# Reshaping a nanobody against an IclR helix-turn-helix protein

The target is an IclR helix-turn-helix domain-containing protein from Bacillaceae.

Target sequence: MACVNGNGKLTQSAKNILQAVENSPKSPADLSRELAIPMFKIRSSMRDMASMGLVQETEGAYQLAPGGKKMLDKSN

Starting nanobody, numbered sequentially along the chain: QVQLQESGGGLVQAGGSLRLSCAASGFTDDNYGSGWYRQAPGKEREFVAWIFPLGATAYADSVKGRFTISRDNAKNTVYLQMNSLKPEDTAVYYCARIDFGTSDDYDYWGQGTQVTVSS

Folding the sequences together gives this model.
Amino acid sequence: MACVNGNGKLTQSAKNILQAVENSPKSPADLSRELAIPMFKIRSSMRDMASMGLVQETEGAYQLAPGGKKMLDKSN
Amino acid sequence: QVQLQESGGGLVQAGGSLRLSCAASGFTDDNYGSGWYRQAPGKEREFVAWIFPLGATAYADSVKGRFTISRDNAKNTVYLQMNSLKPEDTAVYYCARIDFGTSDDYDYWGQGTQVTVSS
Repeated sequence: MACVNGNGKLTQSAKNILQAVENSPKSPADLSRELAIPMFKIRSSMRDMASMGLVQETEGAYQLAPGGKKMLDKSN
Repeated sequence: QVQLQESGGGLVQAGGSLRLSCAASGFTDDNYGSGWYRQAPGKEREFVAWIFPLGATAYADSVKGRFTISRDNAKNTVYLQMNSLKPEDTAVYYCARIDFGTSDDYDYWGQGTQVTVSS
């Protein structure tokens, strides 16, 4: 899943995921259920976003990382 | 305080290549996003390329396949390799950074370097 558009801003899909974890950590299962996205896409997206510094994983849950907050703020 | 300095701009014939550099001082770690923007006379500044802390990249559609962003953490420098240059690439190129590892609230911008592509 692409996280950034050709204009340098977050895609809507990336925004939705980051907003879902903005206030509390969430597991891939929680995200799949809340966003109606298949588990394989959620797992792939979380790996990509973690590698970009947008989220970080702790004990199977993902939370917003400082880079993710900054990118989310700039997309609003 | 972070300072960014671009270099490597100049005059080049269409079809040619240039490599821009953005050297930074004041950063103490590698946890930053960095990128390039450009502004032609009479136009709004536009996105060119971005690199995330762990190396993922993004490009404007107009430069994909011709430009490559990279970074050298040991030198605290980000590069833009520009190949197959066109007159439409003529602009002042600015580097920018976003600190992903601190509570610093500022975007950091360089002074810009002129790139001119003649036909």

All structures and binding outcomes described here come from prediction, and none has been measured.

## CDR3 and its neighbouring loops

The first design makes three substitutions in the nanobody: D30N and S34E in CDR1, and F100L in CDR3. Its parent, the starting sequence, has no reliable placement on the target, so the old residues have no known partners. Computed binding goes down. The variant is not reliably placed either, and the two charge changes cannot be separated from the loss of the aromatic ring.

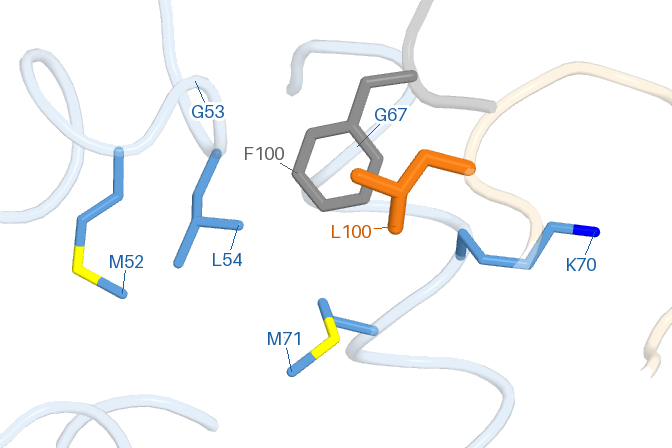
F100L, with the old side chain in gray, the new one in orange, and target residues including G53, G67, K70 and M71 in blue. Each close-up shows one of several predicted models, with close polar atoms joined by dashes; a bond that most other predictions lack is treated as absent in the text.

Again from the starting sequence, S103A removes a hydroxyl from a CDR3 serine with no assignable contacts. The substitution is predicted to be harmless, but it brings no gain and is not kept. The hydroxyl seems to matter little in this background.

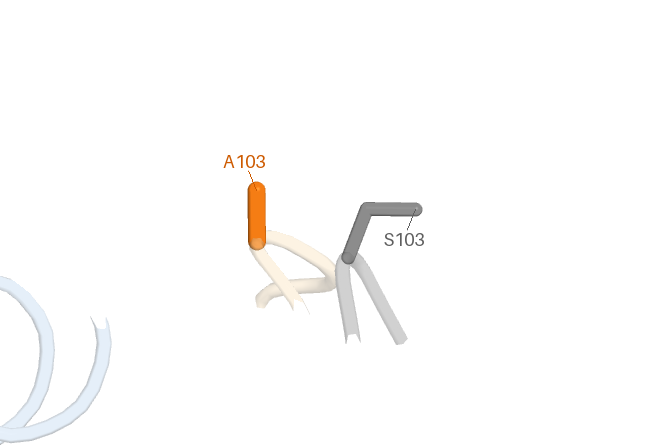
S103A, with no target residue near enough to be drawn.

Next come L54I and A58V in CDR2, with I98T in CDR3, all at positions without established partners. This design is less likely to bind, by the model. Each new side chain branches close to the backbone, which could restrict the loops, but there is no dependable complex to support that explanation.

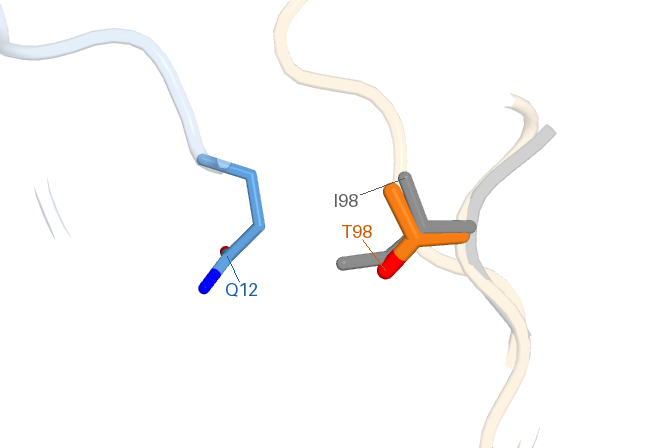
I98T near target Q12, with the old binder laid onto the new pose.

F100D exchanges the CDR3 phenyl ring, whose contacts are undefined, for a small acid. It is predicted to be harmful. No trustworthy binding mode emerges, although the result suggests that this position prefers a large or nonpolar side chain.

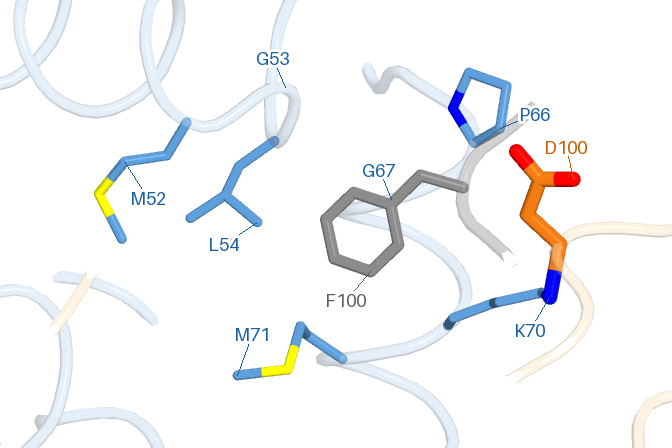
F100D with target M52, G53, L54, P66, G67, K70 and M71.

Another design joins D30N and F100L with S103T, which adds a methyl group to the CDR3 serine. None of the old residues has a known partner. The combination is predicted to bind more weakly than the parent, and its placement remains too uncertain for contacts to explain why.

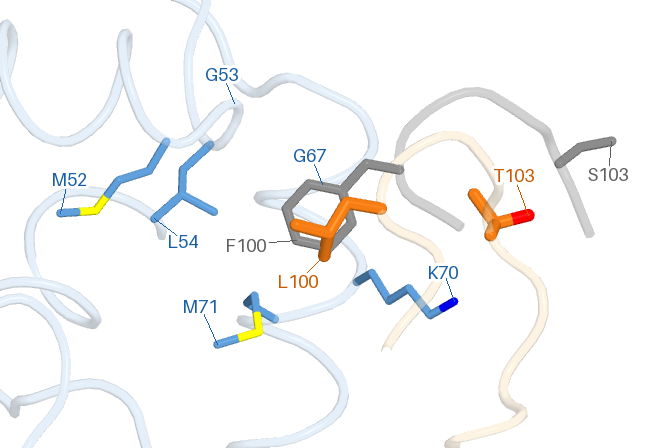
F100L and S103T with target residues including G53, G67, K70 and M71.

F100L now appears alone, in the same unplaced parent. It is predicted to diminish binding, again without a reliable complex. Leucine is hydrophobic, yet it loses ground as aspartate does, so the size or flat shape of the ring probably matters. This substitution may also account for some of the loss in both earlier combinations that contain it.

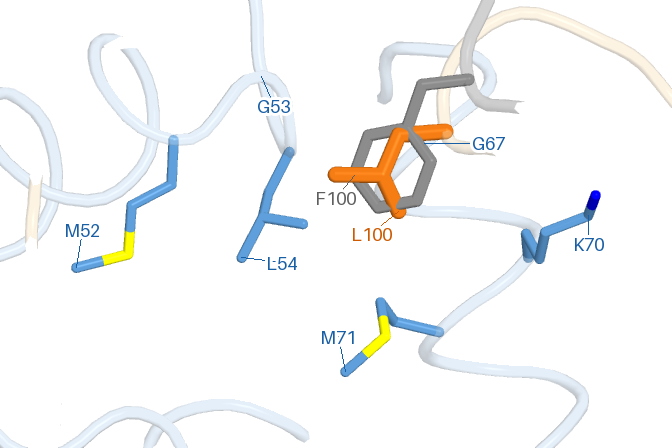
F100L alone, with target M52, G53, L54, G67, K70 and M71.

## Position 31 in CDR1, and the CDR2 and CDR3 side chains

N31Y replaces a small CDR1 amide, which has no assignable contact, with a phenol ring. Computed binding goes up, and this design becomes the parent. The nanobody now takes a well-defined position, with Y31 just brushing target G53. So light a contact hardly explains the gain. The tyrosine may cover the exposed backbone at this glycine, or help organize the nanobody's own loops.

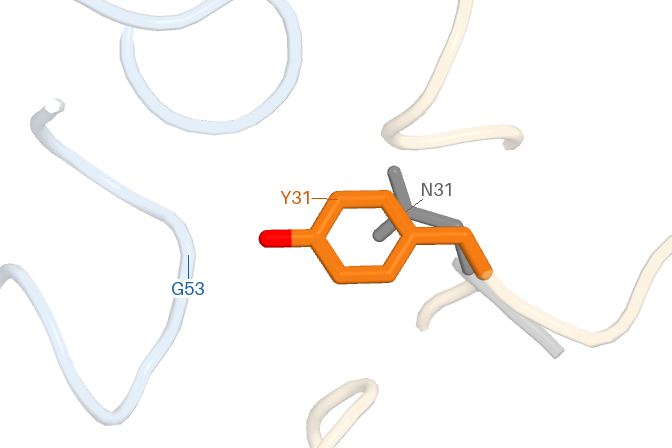
N31Y beside target G53.

On this parent, F52M and P53I in CDR2 are combined with S103T. Nanobody F52 rests against target V4, M52 and M71, while P53 grazes target M52 and S103 lightly meets target P66 and K70. The design is predicted to bind far more weakly, and its placement becomes uncertain. Exchanging a rigid ring for flexible methionine could loosen the hydrophobic cluster, but the loss cannot be assigned to one substitution.

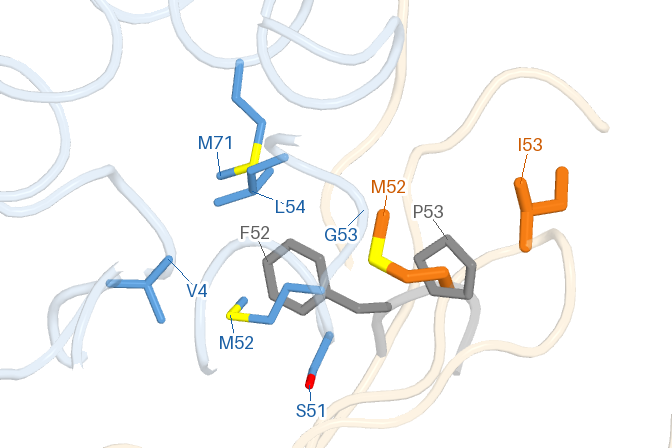
F52M and P53I with target residues including V4, M52 and M71.

I98D puts an acid in CDR3 where isoleucine lies against target K70 and K74. The change is predicted to be very harmful, and no reliable complex remains. An acid beside two lysines looks attractive, but lysine also has a long hydrocarbon stem. In this background, aspartate may give up nonpolar contact without being held where charge pairing can repay the cost of shedding water.

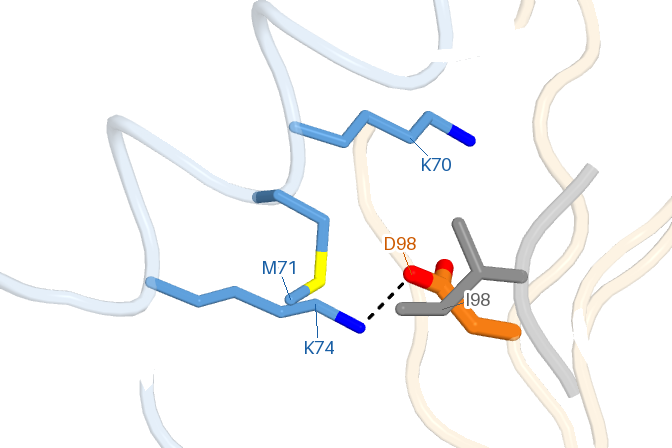
I98D with target K70, M71 and K74.

P53I, on its own, replaces the CDR2 proline that skims target M52. Computed binding drops steeply, and the defined binding mode disappears. Since the original contact is so slight, proline probably contributes through loop shape, by restricting the backbone. This substitution could be enough to explain the earlier loss alongside F52M and S103T.

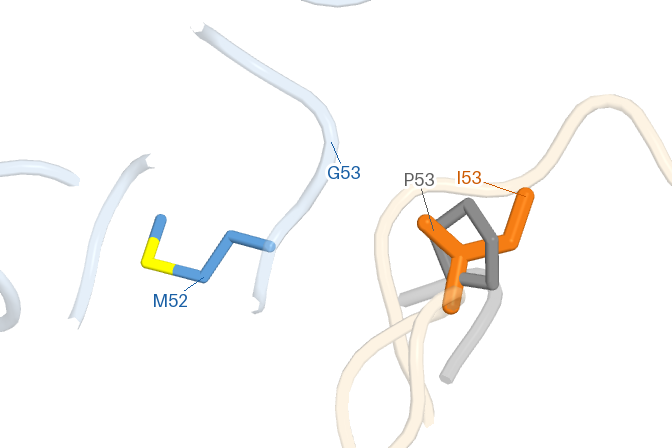
P53I beside target M52 and G53.

The next design trims three hydrophobic residues with F52L, I98V and F100L. In the parent, F52 meets target V4, M52 and M71, I98 meets target K70 and K74, and F100 lies over target G53 and G67. By the model, the variant is much less likely to bind, and it has no settled position. The smaller side chains may fail to fill the interface, particularly over glycines, which offer no side chain in return. Their individual shares are unknown.

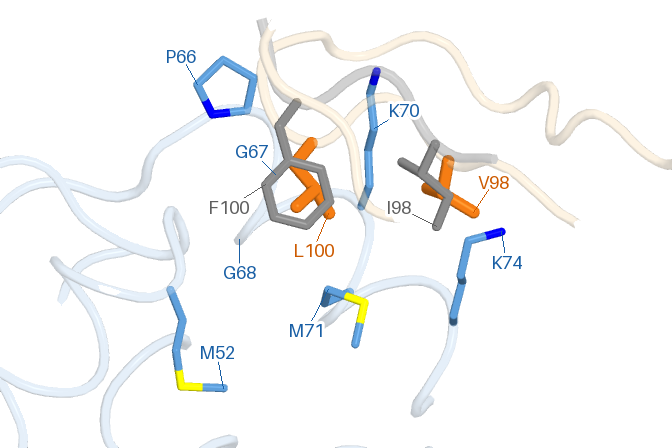
F100L and I98V, with the variant laid onto the parent's pose, near target residues including G67, K70, M71 and K74.

Y31S shortens the CDR1 residue that brushes target G53, while retaining a hydroxyl. It is predicted to diminish binding greatly. As with the original asparagine, the nanobody cannot be placed with confidence, suggesting that tyrosine's bulk supplies something a small polar group does not.

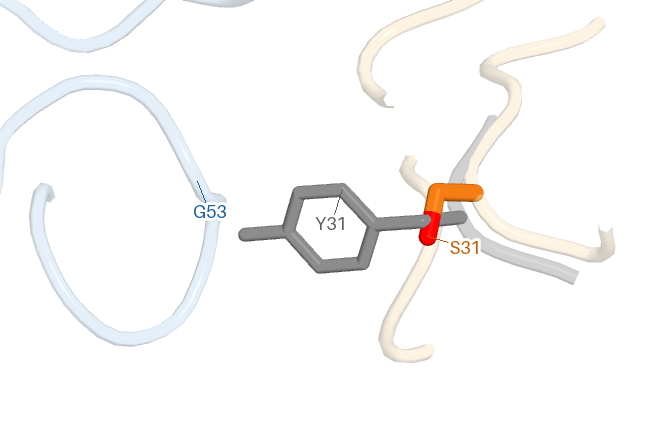
Y31S beside target G53.

Y31Q in CDR1 comes together with P53Y and Y59T in CDR2. The old residues make only glancing contacts, with target G53, M52 and G6 respectively. Computed binding falls sharply, leaving no dependable interface to inspect. The result fits the earlier losses on replacing Y31 or P53, and says little about Y59T itself.

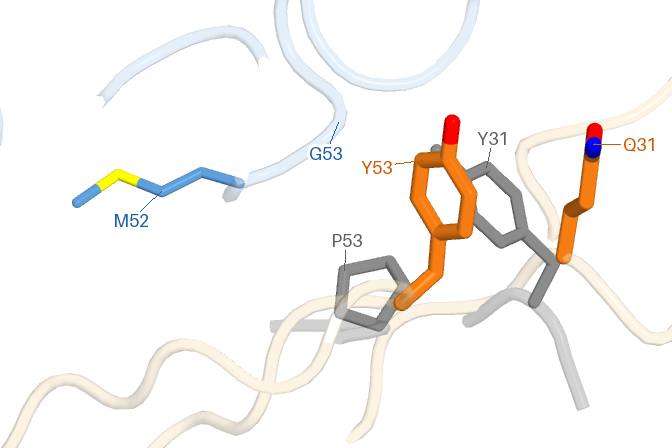
P53Y and Y31Q with target M52 and G53.

## The CDR2 turn and the target's lysines

The parent still carries only N31Y. L54G removes the CDR2 side chain that leans against target S51. This design is predicted to bind much more tightly and becomes the new parent. Nanobody G54 forms a hydrogen bond from its backbone to that of target S51, and nanobody F52 gains contact with target L54. Glycine's small size and conformational freedom probably let the turn approach closely enough for the backbones to pair.

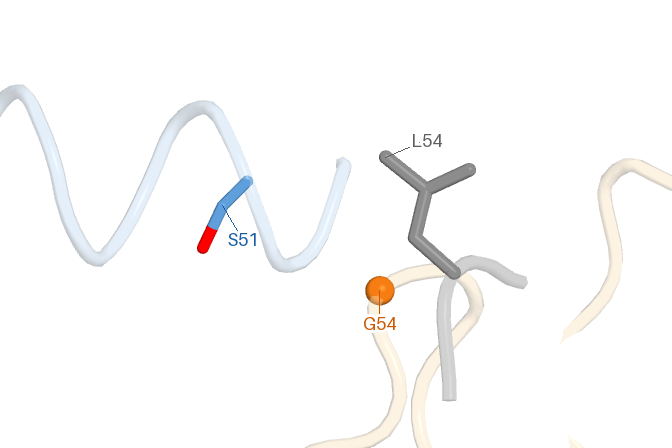
L54G beside target S51.

I98D is now made in the parent containing G54, where the isoleucine still rests against target K70 and K74. Computed binding goes far down, and the complex again becomes uncertain. The altered CDR2 turn appears insufficient to make up for losing isoleucine's nonpolar contact.

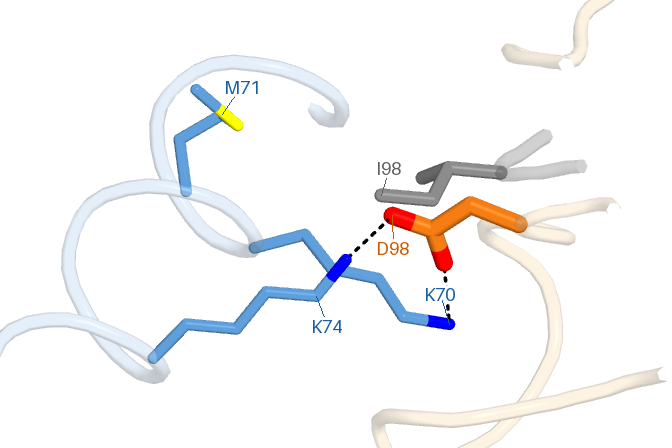
I98D in the G54 background, with target K70, M71 and K74.

Another design combines G33L in CDR1 with I98D and S103A in CDR3. G33 has no persistent target contact, I98 lies along target K70 and K74, and S103 grazes target P66 and K70. Together they are predicted to boost binding, and all three are carried forward.

D98 now forms salt bridges with target K70 and K74 while staying snug against the former. L33 lightly touches target M71 and K74, and A103 keeps the serine's faint contacts. Nanobody W50 also gains contact with target V4, G8 and M71. In exchange, F47 loses target G6, F52 loses target L54, and D107 gives up its salt bridge to target K74.

One plausible reading is that leucine fills space nearby, replacing hydrophobic bulk and helping to position the aspartate. However, G33L is never tested alone, and S103A is isolated only in the starting sequence, so the gain belongs to the combination.

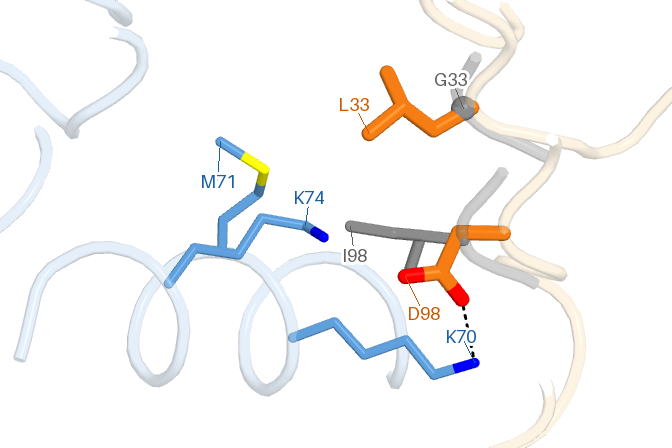
I98D and G33L with target K70, M71 and K74.

P53Q introduces a flexible polar side chain where the parent's proline now sits firmly against target M52. It is predicted to be strongly harmful. Q53 makes only a faint contact with target S51, and the nanobody shifts. Framework D61 loses its backbone hydrogen bond and packing with target G6, and F100 leaves target G53. As with isoleucine, the likely cause is the loss of a loop shape that proline supports.

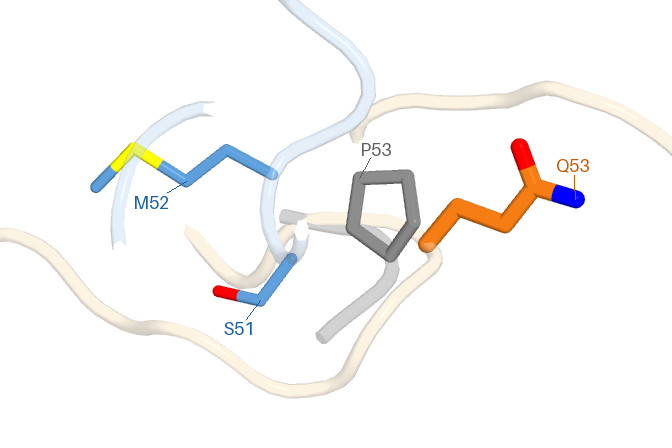
P53Q with target S51 and M52.

## The whole interface

The best design carries N31Y, G33L, L54G, I98D and S103A. It has a confidently modelled interface and is predicted to bind far more tightly than the starting nanobody.

Final sequence: QVQLQESGGGLVQAGGSLRLSCAASGFTDDYYLSGWYRQAPGKEREFVAWIFPGGATAYADSVKGRFTISRDNAKNTVYLQMNSLKPEDTAVYYCARDDFGTADDYDYWGQGTQVTVSS

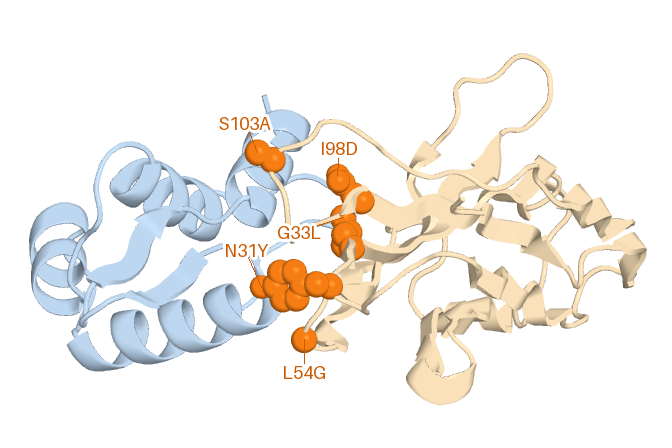
The final complex, with the target in pale blue, the nanobody in pale orange, and side chains that differ from the start as orange spheres.

The predictions favor aromatic cover for the target's nonpolar surface. Nanobody W50 and F52 share target V4 and M71, with F52 also reaching target M52, while F100 spans target G53, G67, K70 and M71. The small A56 and A58 fit against target M52 and V4 respectively. Framework F47 and D61 engage the target loop from G6 to G8. At nanobody position 31, tyrosine is preferred to asparagine or serine, despite making little direct contact.

In CDR2, the model favors proline at 53 followed by glycine at 54, which brings contact with target M52 and a backbone hydrogen bond to target S51. In CDR3, it favors polar partners for the lysines: D99, T102 and D104 hydrogen-bond through their backbones to target K70, and D98 pairs with target K70 and K74. That aspartate is favored only in the company of L33 and A103.

For predicted binding, the changes to avoid are replacing P53, shrinking Y31 or F100, and introducing D98 without its accompanying substitutions. F52 is also prudent to retain, although its replacements appear only in combinations.